A lone tryptophan sits on a loop of a dodecin domain-containing protein from Halomonadaceae, and the antibody Fv considered here surrounds it with residues from both chains. What follows is a series of variants of that antibody, each compared with the parent sequence, meaning the best design up to that point. All structures and binding effects come from computation, not from measurement.

Target sequence: MKSATVRVRDAIGGYAATLQGQRATCAWSHEEAARRVAQKVYGDTVDVVNDYLRDSDVAAGVRYRYHITHATDQSEVN

Starting antibody: VH: QVQLVQSGAEVKKPGASVKVSCKASGYTFTSYYINWVRQATGQGLEWMGWMNIYSGEAGYAQKFQGRVTMTRNTSISTAYMELSSLRSEDTAVYYCARGYGNPYKKKKKAIQVWGQGTTVTVSS VL: QSVLTQPPSVSAAPGQKVTISCSGSSSNIGDSYFYWYQQLPGTAPKLLIYSSKSRASGIPDRFSGSKSGTSATLGITGLQTGDEADYYCGTEDDSLGIPGVFGGGTKLTVL

Here is the predicted structure of the unmutated complex.
Amino acid sequence: MKSATVRVRDAIGGYAATLQGQRATCAWSHEEAARRVAQKVYGDTVDVVNDYLRDSDVAAGVRYRYHITHATDQSEVN
Amino acid sequence: QVQLVQSGAEVKKPGASVKVSCKASGYTFTSYYINWVRQATGQGLEWMGWMNIYSGEAGYAQKFQGRVTMTRNTSISTAYMELSSLRSEDTAVYYCARGYGNPYKKKKKAIQVWGQGTTVTVSS
Amino acid sequence: QSVLTQPPSVSAAPGQKVTISCSGSSSNIGDSYFYWYQQLPGTAPKLLIYSSKSRASGIPDRFSGSKSGTSATLGITGLQTGDEADYYCGTEDDSLGIPGVFGGGTKLTVL
């Protein structure tokens, strides 16, 4: 069972998420940008939950924060 | 409930300008971009540009560069699109649209919201 | 600029299945995610499918989306007369990160 924090910033025409040296974007959704970067790192279905910003996030220009939990390799996800 | 409500229909002459408003409610206005999309009668959807509501920065499709201005007033949760030097080809329904996102609870699916549309008719 | 090609129209009887294709004409679309919108007569578009295969809130499972390379497909099973509408695909241009590409639309007639 794995979990992580994804941080998302505004980008030109959309949102950019980073995790463990990976980057992903989405024009329409900062939540989806977070999901996309988490999928790049874990390669599997992930659960994405919005979280409150921390003071360090605001200081770093982060606008959205997500908690990520990694589903198992079994196909059941909820 | 998330909603975008647009200003009413406009009739304009060629060479005039039109400014369409889009009032948001039911969410944090500065958390999502607003996009503008238009549709001429019997035609497809045509993307016009995006507005970063938080920063005020906008980007425009090349076709509209120089004729379109997108702005917002965060104190009244309202976005605006102004199109100048109107031609008959600009006759269309103009939509504002917010991006999608899940509600705070993780089991809900994404919701994307479109305004009801504003008909702009350009005729001599 | 990227271009998305859809058939102008498709038709099928109530209860049947139909598919609507969406083909990209640019290499910039190859890594893109696809969206599908339903537009009932006289109304604003409504999001059906986001990120190529995920159903939006309130969309029944008889609507499905898939992607293969630069092409996407919307599937509708158990057709109802209320499904008669225009259907648009859309994508994001990965190089620019903007949502500015729509297909030309497909009119679905339920006969």

Numbering runs sequentially along each chain, and antibody residues are always marked heavy or light. At the start, heavy N35, A97, Y100 and Q112 and light Y35 all lie against the tryptophan, target W28. The light chain also engages R36 on a nearby target helix, while the heavy chain reaches the target's A11 to G14 loop and R63.

What happens with heavy Y100L, in CDR-H3?

Result: Predicted binding is greatly reduced. Heavy Y100 lies against target W28, S29 and E32, with backbone hydrogen bonds to the first two. With leucine, no reliable binding pose emerges. A branched aliphatic side chain may be a poor substitute for the broad, flat tyrosine ring where this target loop meets the helix.

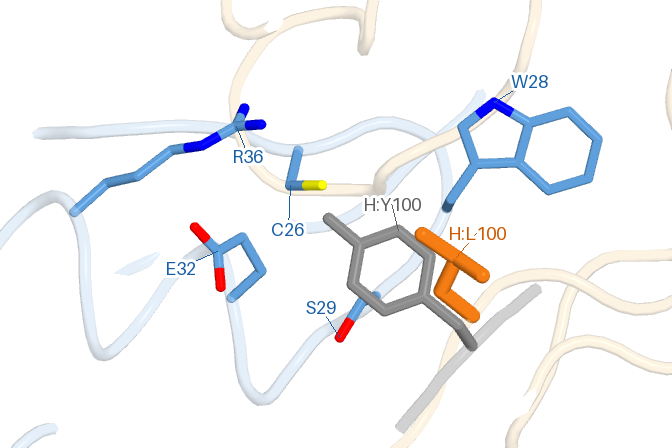
Heavy Y100L is overlaid on the parent pose, with the old side chain in gray, the new one in orange, and target residues including W28, S29 and E32 in blue. The close-ups each come from a single predicted structure, whose polar contacts are dashed; the text goes by what most predictions agree on, which may be fewer bonds.

How does heavy K106R, farther along CDR-H3, compare?

Result: It comes out far behind in the prediction. The lysine touches target V49, whereas the arginine mutant cannot be placed on the target with confidence. Both side chains are positive, so the larger, flatter tip of arginine could be the difficulty, though the contacts do not establish this.

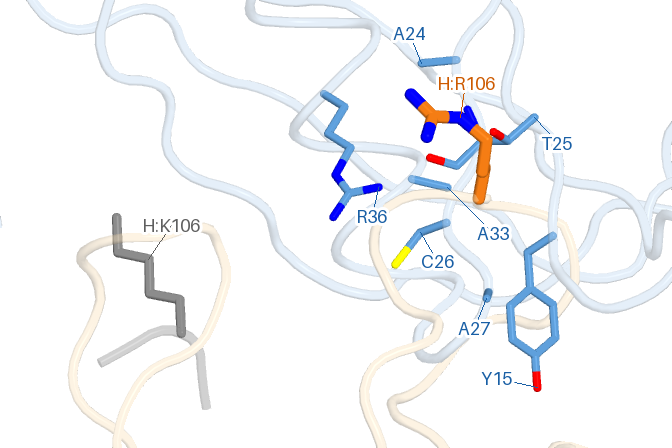
Heavy K106R is overlaid on the parent pose, with target Y15, T25, A27 and R36 among the residues shown.

What does heavy G99Y do in the same loop?

Result: The calculation strongly disfavors it. The glycine only grazes target W28, and putting tyrosine there leaves the binding geometry uncertain. There may be no room for a ring so near the tryptophan, or the loop may need a backbone shape that glycine adopts more easily.

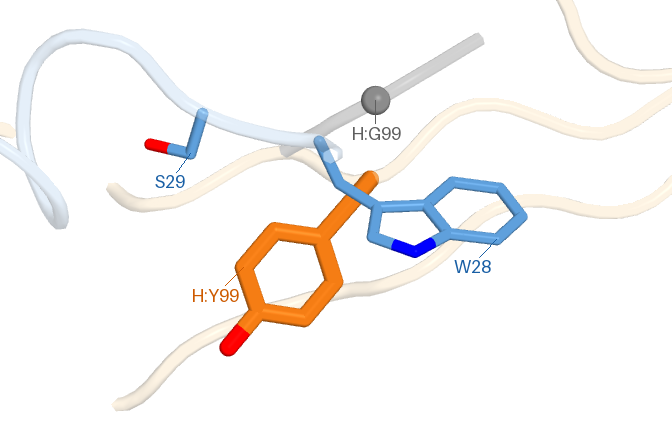
Heavy G99Y is shown beside target W28 and S29.

Where does light D31S, in CDR-L1, rank?

Result: This is a large predicted loss. The aspartate has no persistent contact with the target, yet the serine mutant yields no dependable model of the complex. The contacts do not explain this, although an indirect effect on loop shape or charge is possible.

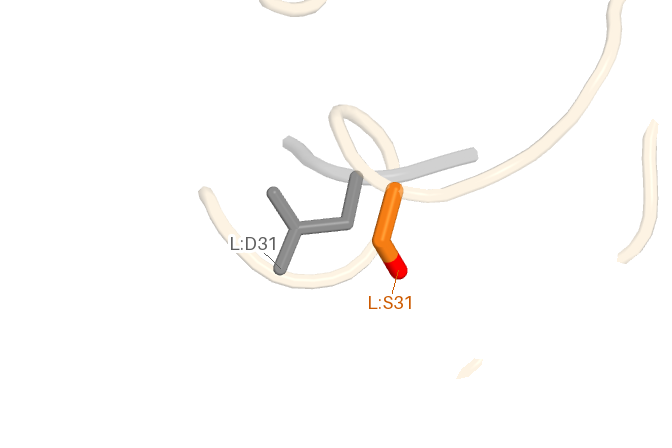
Light D31S is overlaid on the parent pose, with no target residue near enough to draw.

What about heavy Y100H, which puts a different ring in CDR-H3?

Result: It is expected to reduce affinity sharply. The tyrosine's fit against target W28, S29 and E32 gives way to an unresolved pose. Histidine is aromatic but smaller and more polar, which suggests that a flat ring alone is not enough here.

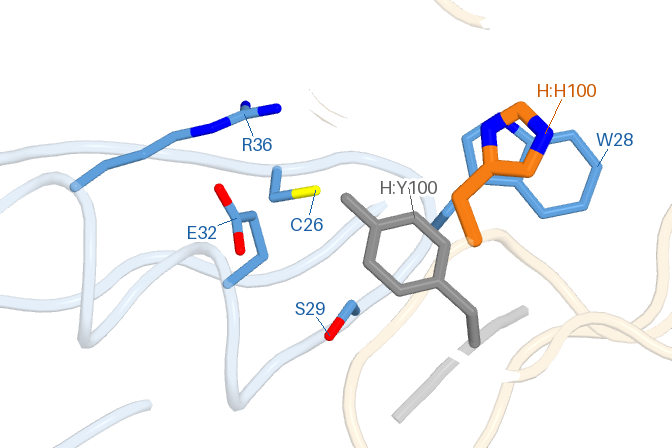
Heavy Y100H is overlaid on the parent pose near target W28, S29 and E32.

And heavy Y100T?

Result: The mutant falls far behind the parent sequence in the prediction. Threonine keeps a hydroxyl but lacks the ring that lay along target W28, S29 and E32, and again no trustworthy pose is found. Leucine, histidine and threonine each share a property with tyrosine, so the position seems to need more of its combined size, shape and polarity.

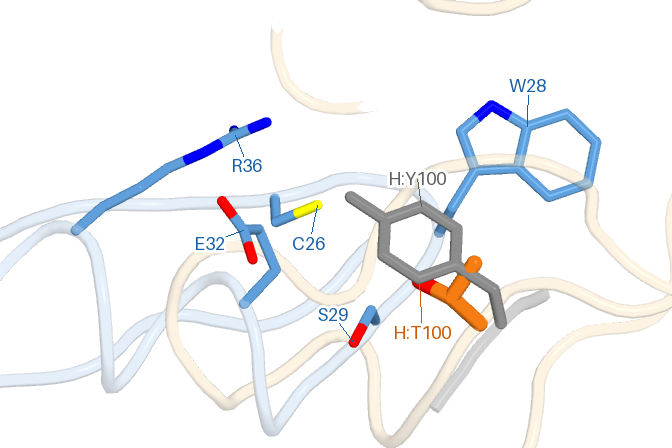
Heavy Y100T is superimposed on the parent pose beside target W28, S29 and E32.

How does heavy S31T fare in CDR-H1?

Result: Predicted binding drops steeply. The serine takes part in backbone hydrogen bonds with target H30 and Y64, while the threonine mutant has no well-defined placement. Threonine adds only a methyl group, but branching so close to the main chain could disturb the geometry those bonds need.

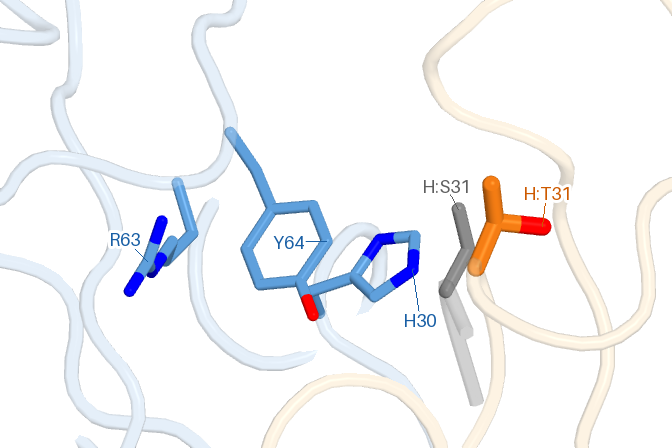
Heavy S31T is shown with target H30, R63 and Y64.

What is the effect of light Y33V, in CDR-L1?

Result: It is heavily disfavored by the calculation. Light Y33 rests against target R36, and with valine the complex is no longer modelled convincingly. Aromatic rings make good surfaces for arginine to lie on, and valine is probably too short to provide one. The starting antibody remains the parent sequence.

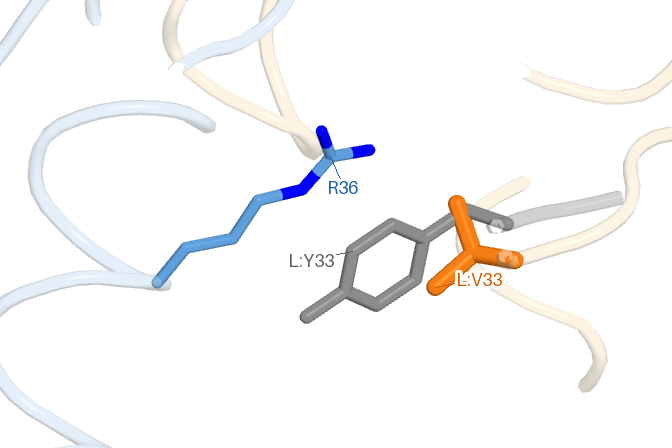
Light Y33V is overlaid on the parent pose next to target R36.

How does light G100P, in CDR-L3, compare?

Result: Predicted binding is greatly improved, and this mutant becomes the parent sequence. The glycine has no lasting contact with the target, but proline sits against target W28. Its neighbors engage too: light D94 gains a backbone hydrogen bond to target T25, and light L96 settles against target G13 and G14. In exchange, heavy Q112 loses contact with target W28, and light P99 with target A27.

Proline's ring pairs well with aromatic side chains, and it also restricts the backbone where glycine leaves it free. The predicted gain may therefore reflect both direct packing on the tryptophan and a loop shape that better matches the target.

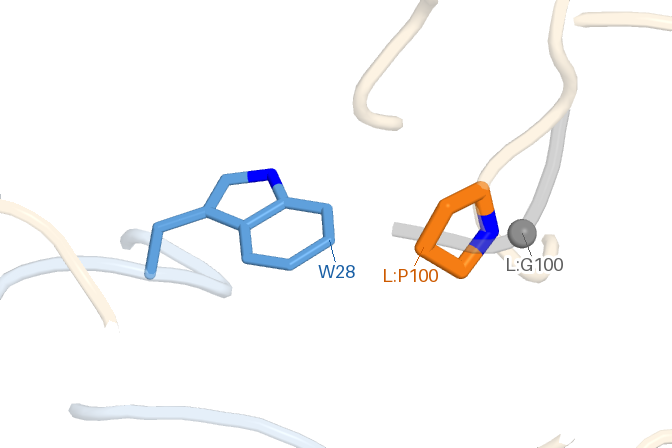
Light G100P is shown beside target W28.

What happens with heavy I53P, in CDR-H2?

Result: It comes out ahead in the prediction and joins light G100P in the parent sequence. Neither isoleucine nor proline contacts the target consistently. The visible change is at heavy Y33, which gains packing against target D10 and loses it against target G13. Proline may adjust CDR-H2 and the residues beside it, but the contacts give no direct explanation.

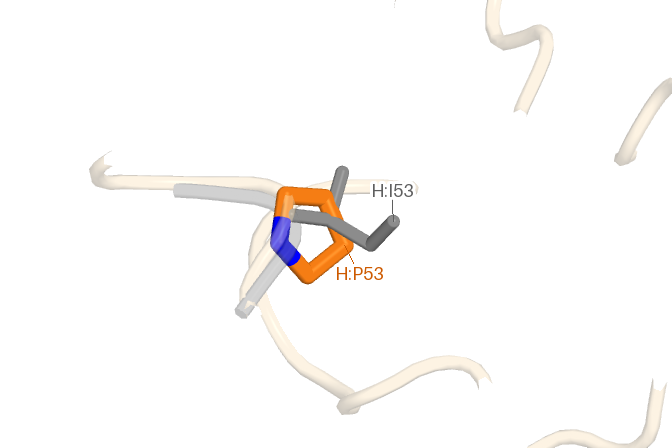
Heavy I53P is shown with no target residue close enough to include.

Where does the neighboring mutation heavy Y54T rank?

Result: It is a predicted loss, so the tyrosine stays. Heavy Y54 lies against target R63, and threonine keeps a contact there while adding a hydrogen bond to the same arginine. The broad ring is apparently worth more than the new bond, perhaps because polar groups must give up water to pair with each other.

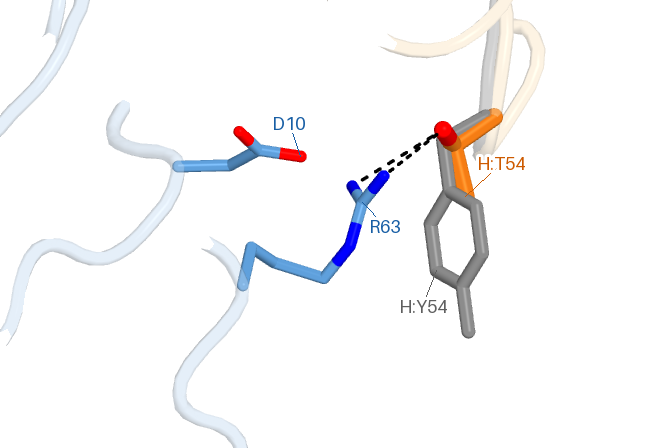
Heavy Y54T is shown with target D10 and R63.

What does heavy Y32H do in CDR-H1?

Result: Predicted binding is about the same, and the mutation is not carried forward. Tyrosine rests on target H30, whereas histidine only brushes target Y15 and H30. Heavy S31 also loses its backbone hydrogen bond to target Y64. These particular contacts seem able to loosen at little cost.

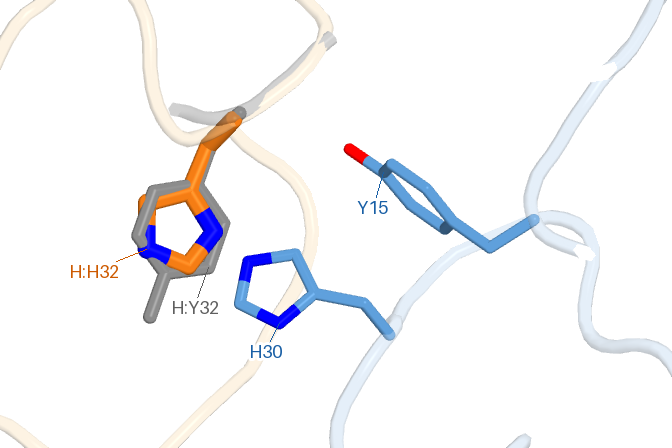
Heavy Y32H is shown near target Y15 and H30.

How does heavy T30E fare in the same loop?

Result: The calculation puts it roughly level with the parent sequence, which is kept. Threonine and glutamate both make a backbone hydrogen bond to target R63. A negative charge near arginine might suggest a salt bridge, but none appears, and a main-chain bond can be supplied by either residue.

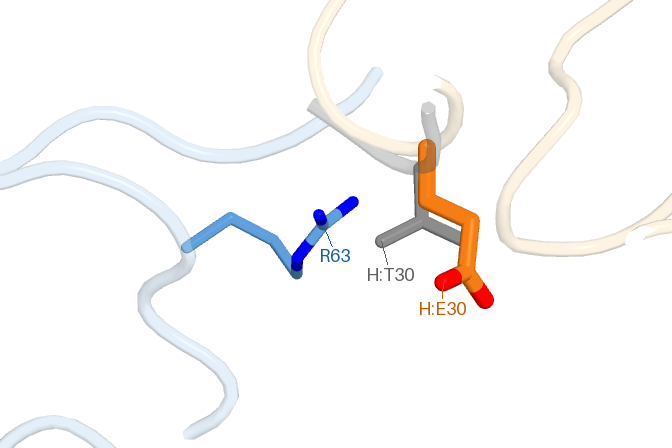
Heavy T30E is shown next to target R63.

What about heavy G99V, in CDR-H3?

Result: A large reduction in affinity is expected. Glycine's glancing contact with target W28 is replaced by a complex too uncertain to interpret. Valine is much smaller than tyrosine, yet both fare badly here, which points to either very little space or a need for glycine's backbone freedom.

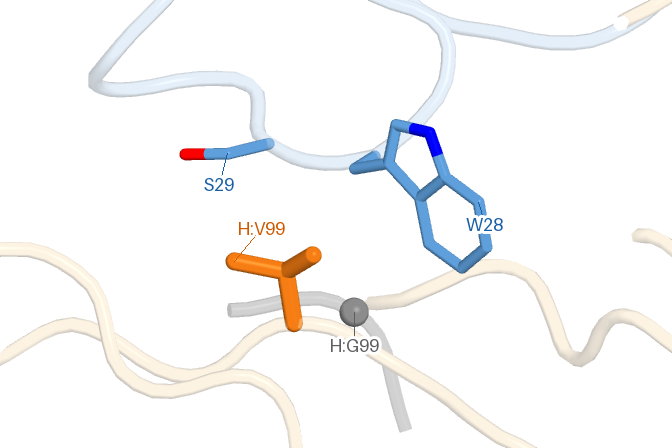
Heavy G99V is shown with target W28 and S29.

What is the effect of light S32G, in CDR-L1?

Result: Predicted binding is essentially unchanged, and the parent sequence keeps its serine. Neither residue holds a stable contact with the target. The contrast with light D31S next door shows that an absence of contacts does not tell us whether a position will tolerate change.

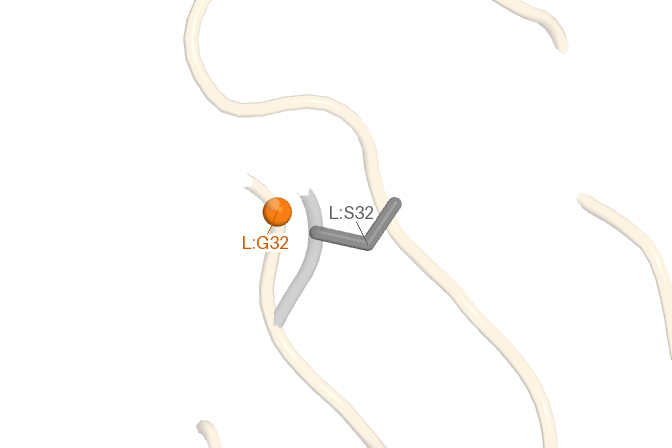
Light S32G is shown without target residues, as none is close enough to draw.

How does heavy Y33P, in CDR-H1, compare?

Result: It is strongly disfavored by the calculation. Heavy Y33 lies against target D10, G14 and Y15, hydrogen bonds to the main chain of target A11 and G14, and has a backbone hydrogen bond to target Y15. Proline touches target Y15 and W28 but makes none of those bonds, having neither a hydroxyl nor a backbone NH.

The changes also spread. Heavy T30 loses its bond to target R63, heavy Y32 comes off target H30, and light E92 comes off target W28. A new contact between heavy Y100 and target C26 evidently does not compensate.

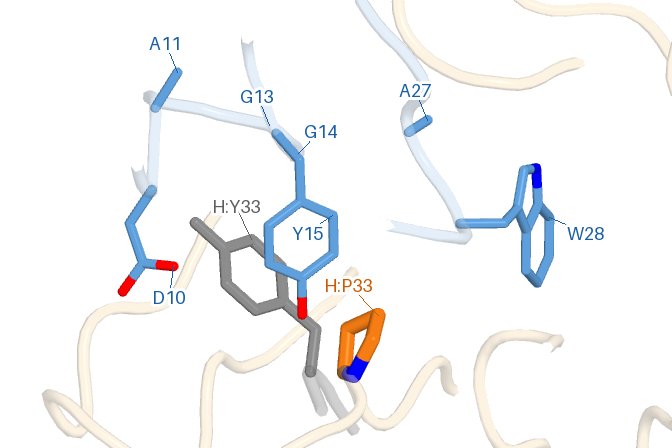
Heavy Y33P is shown among target residues including D10, A11, G14, Y15 and W28.

And heavy Y33V?

Result: It comes out far behind in the prediction, leaving the parent sequence as it is. Valine preserves both the packing and the backbone hydrogen bond with target Y15, but loses the contacts with target D10, A11 and G14. Proline loses those as well, so the likely common cause is the missing tyrosine side chain. A glycine-rich target loop offers mostly backbone, which suits a flat ring tipped with a hydroxyl.

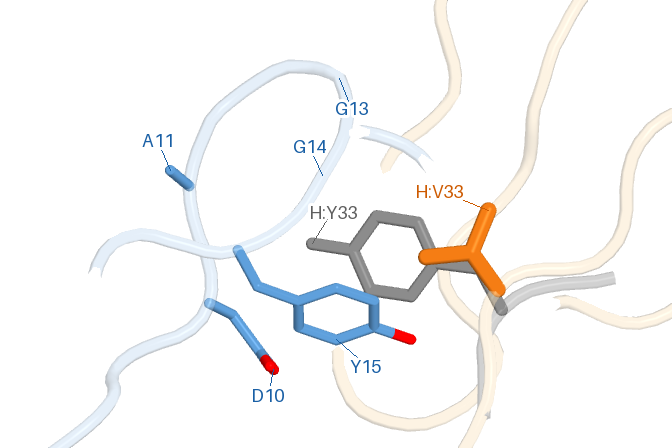
Heavy Y33V is shown with target D10, A11, G13, G14 and Y15.

The best design of the series is heavy I53P/light G100P. Its predicted binding is far better than that of the starting antibody, and its interface is modelled with confidence.

Final sequence: VH: QVQLVQSGAEVKKPGASVKVSCKASGYTFTSYYINWVRQATGQGLEWMGWMNPYSGEAGYAQKFQGRVTMTRNTSISTAYMELSSLRSEDTAVYYCARGYGNPYKKKKKAIQVWGQGTTVTVSS VL: QSVLTQPPSVSAAPGQKVTISCSGSSSNIGDSYFYWYQQLPGTAPKLLIYSSKSRASGIPDRFSGSKSGTSATLGITGLQTGDEADYYCGTEDDSLGIPPVFGGGTKLTVL

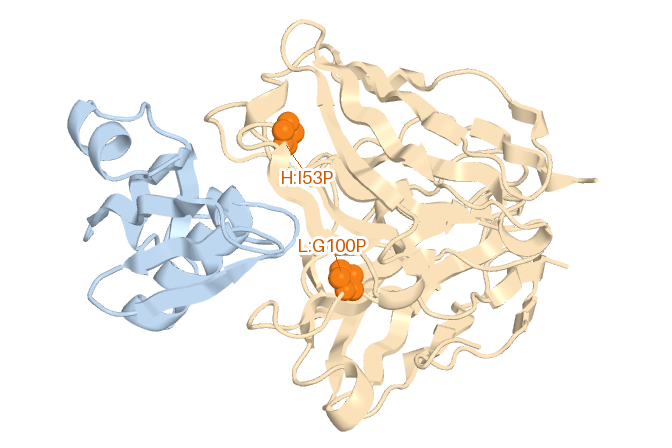
The whole final complex is shown with the target in pale blue, the antibody in pale orange, and the side chains from heavy I53P/light G100P as orange spheres.

For this target, the predictions favor a binder that encloses W28 closely. That means tyrosine at heavy 100, glycine at heavy 99 and proline at light 100, with heavy N35 and light Y35 completing the surroundings. They also favor tyrosine at heavy 33, where it reaches the backbone of the target's glycine-rich loop, and proline at heavy 53, which probably acts indirectly.

The target's arginines appear to prefer aromatic partners: light Y33 for target R36 and heavy Y54 for target R63. In the model, target R36 also forms a salt bridge with light E92 and hydrogen bonds with light Y35 and S51, though no mutant tests these.

The calculations argue against shrinking the tyrosines at heavy 33, 54 and 100 or light 33, and against adding bulk at heavy 99. They also favor keeping heavy S31, heavy K106 and light D31, where even modest substitutions bring large predicted losses. Heavy 30, heavy 32 and light 32 each accept the one substitution tried, so they look like the more forgiving places to vary the design.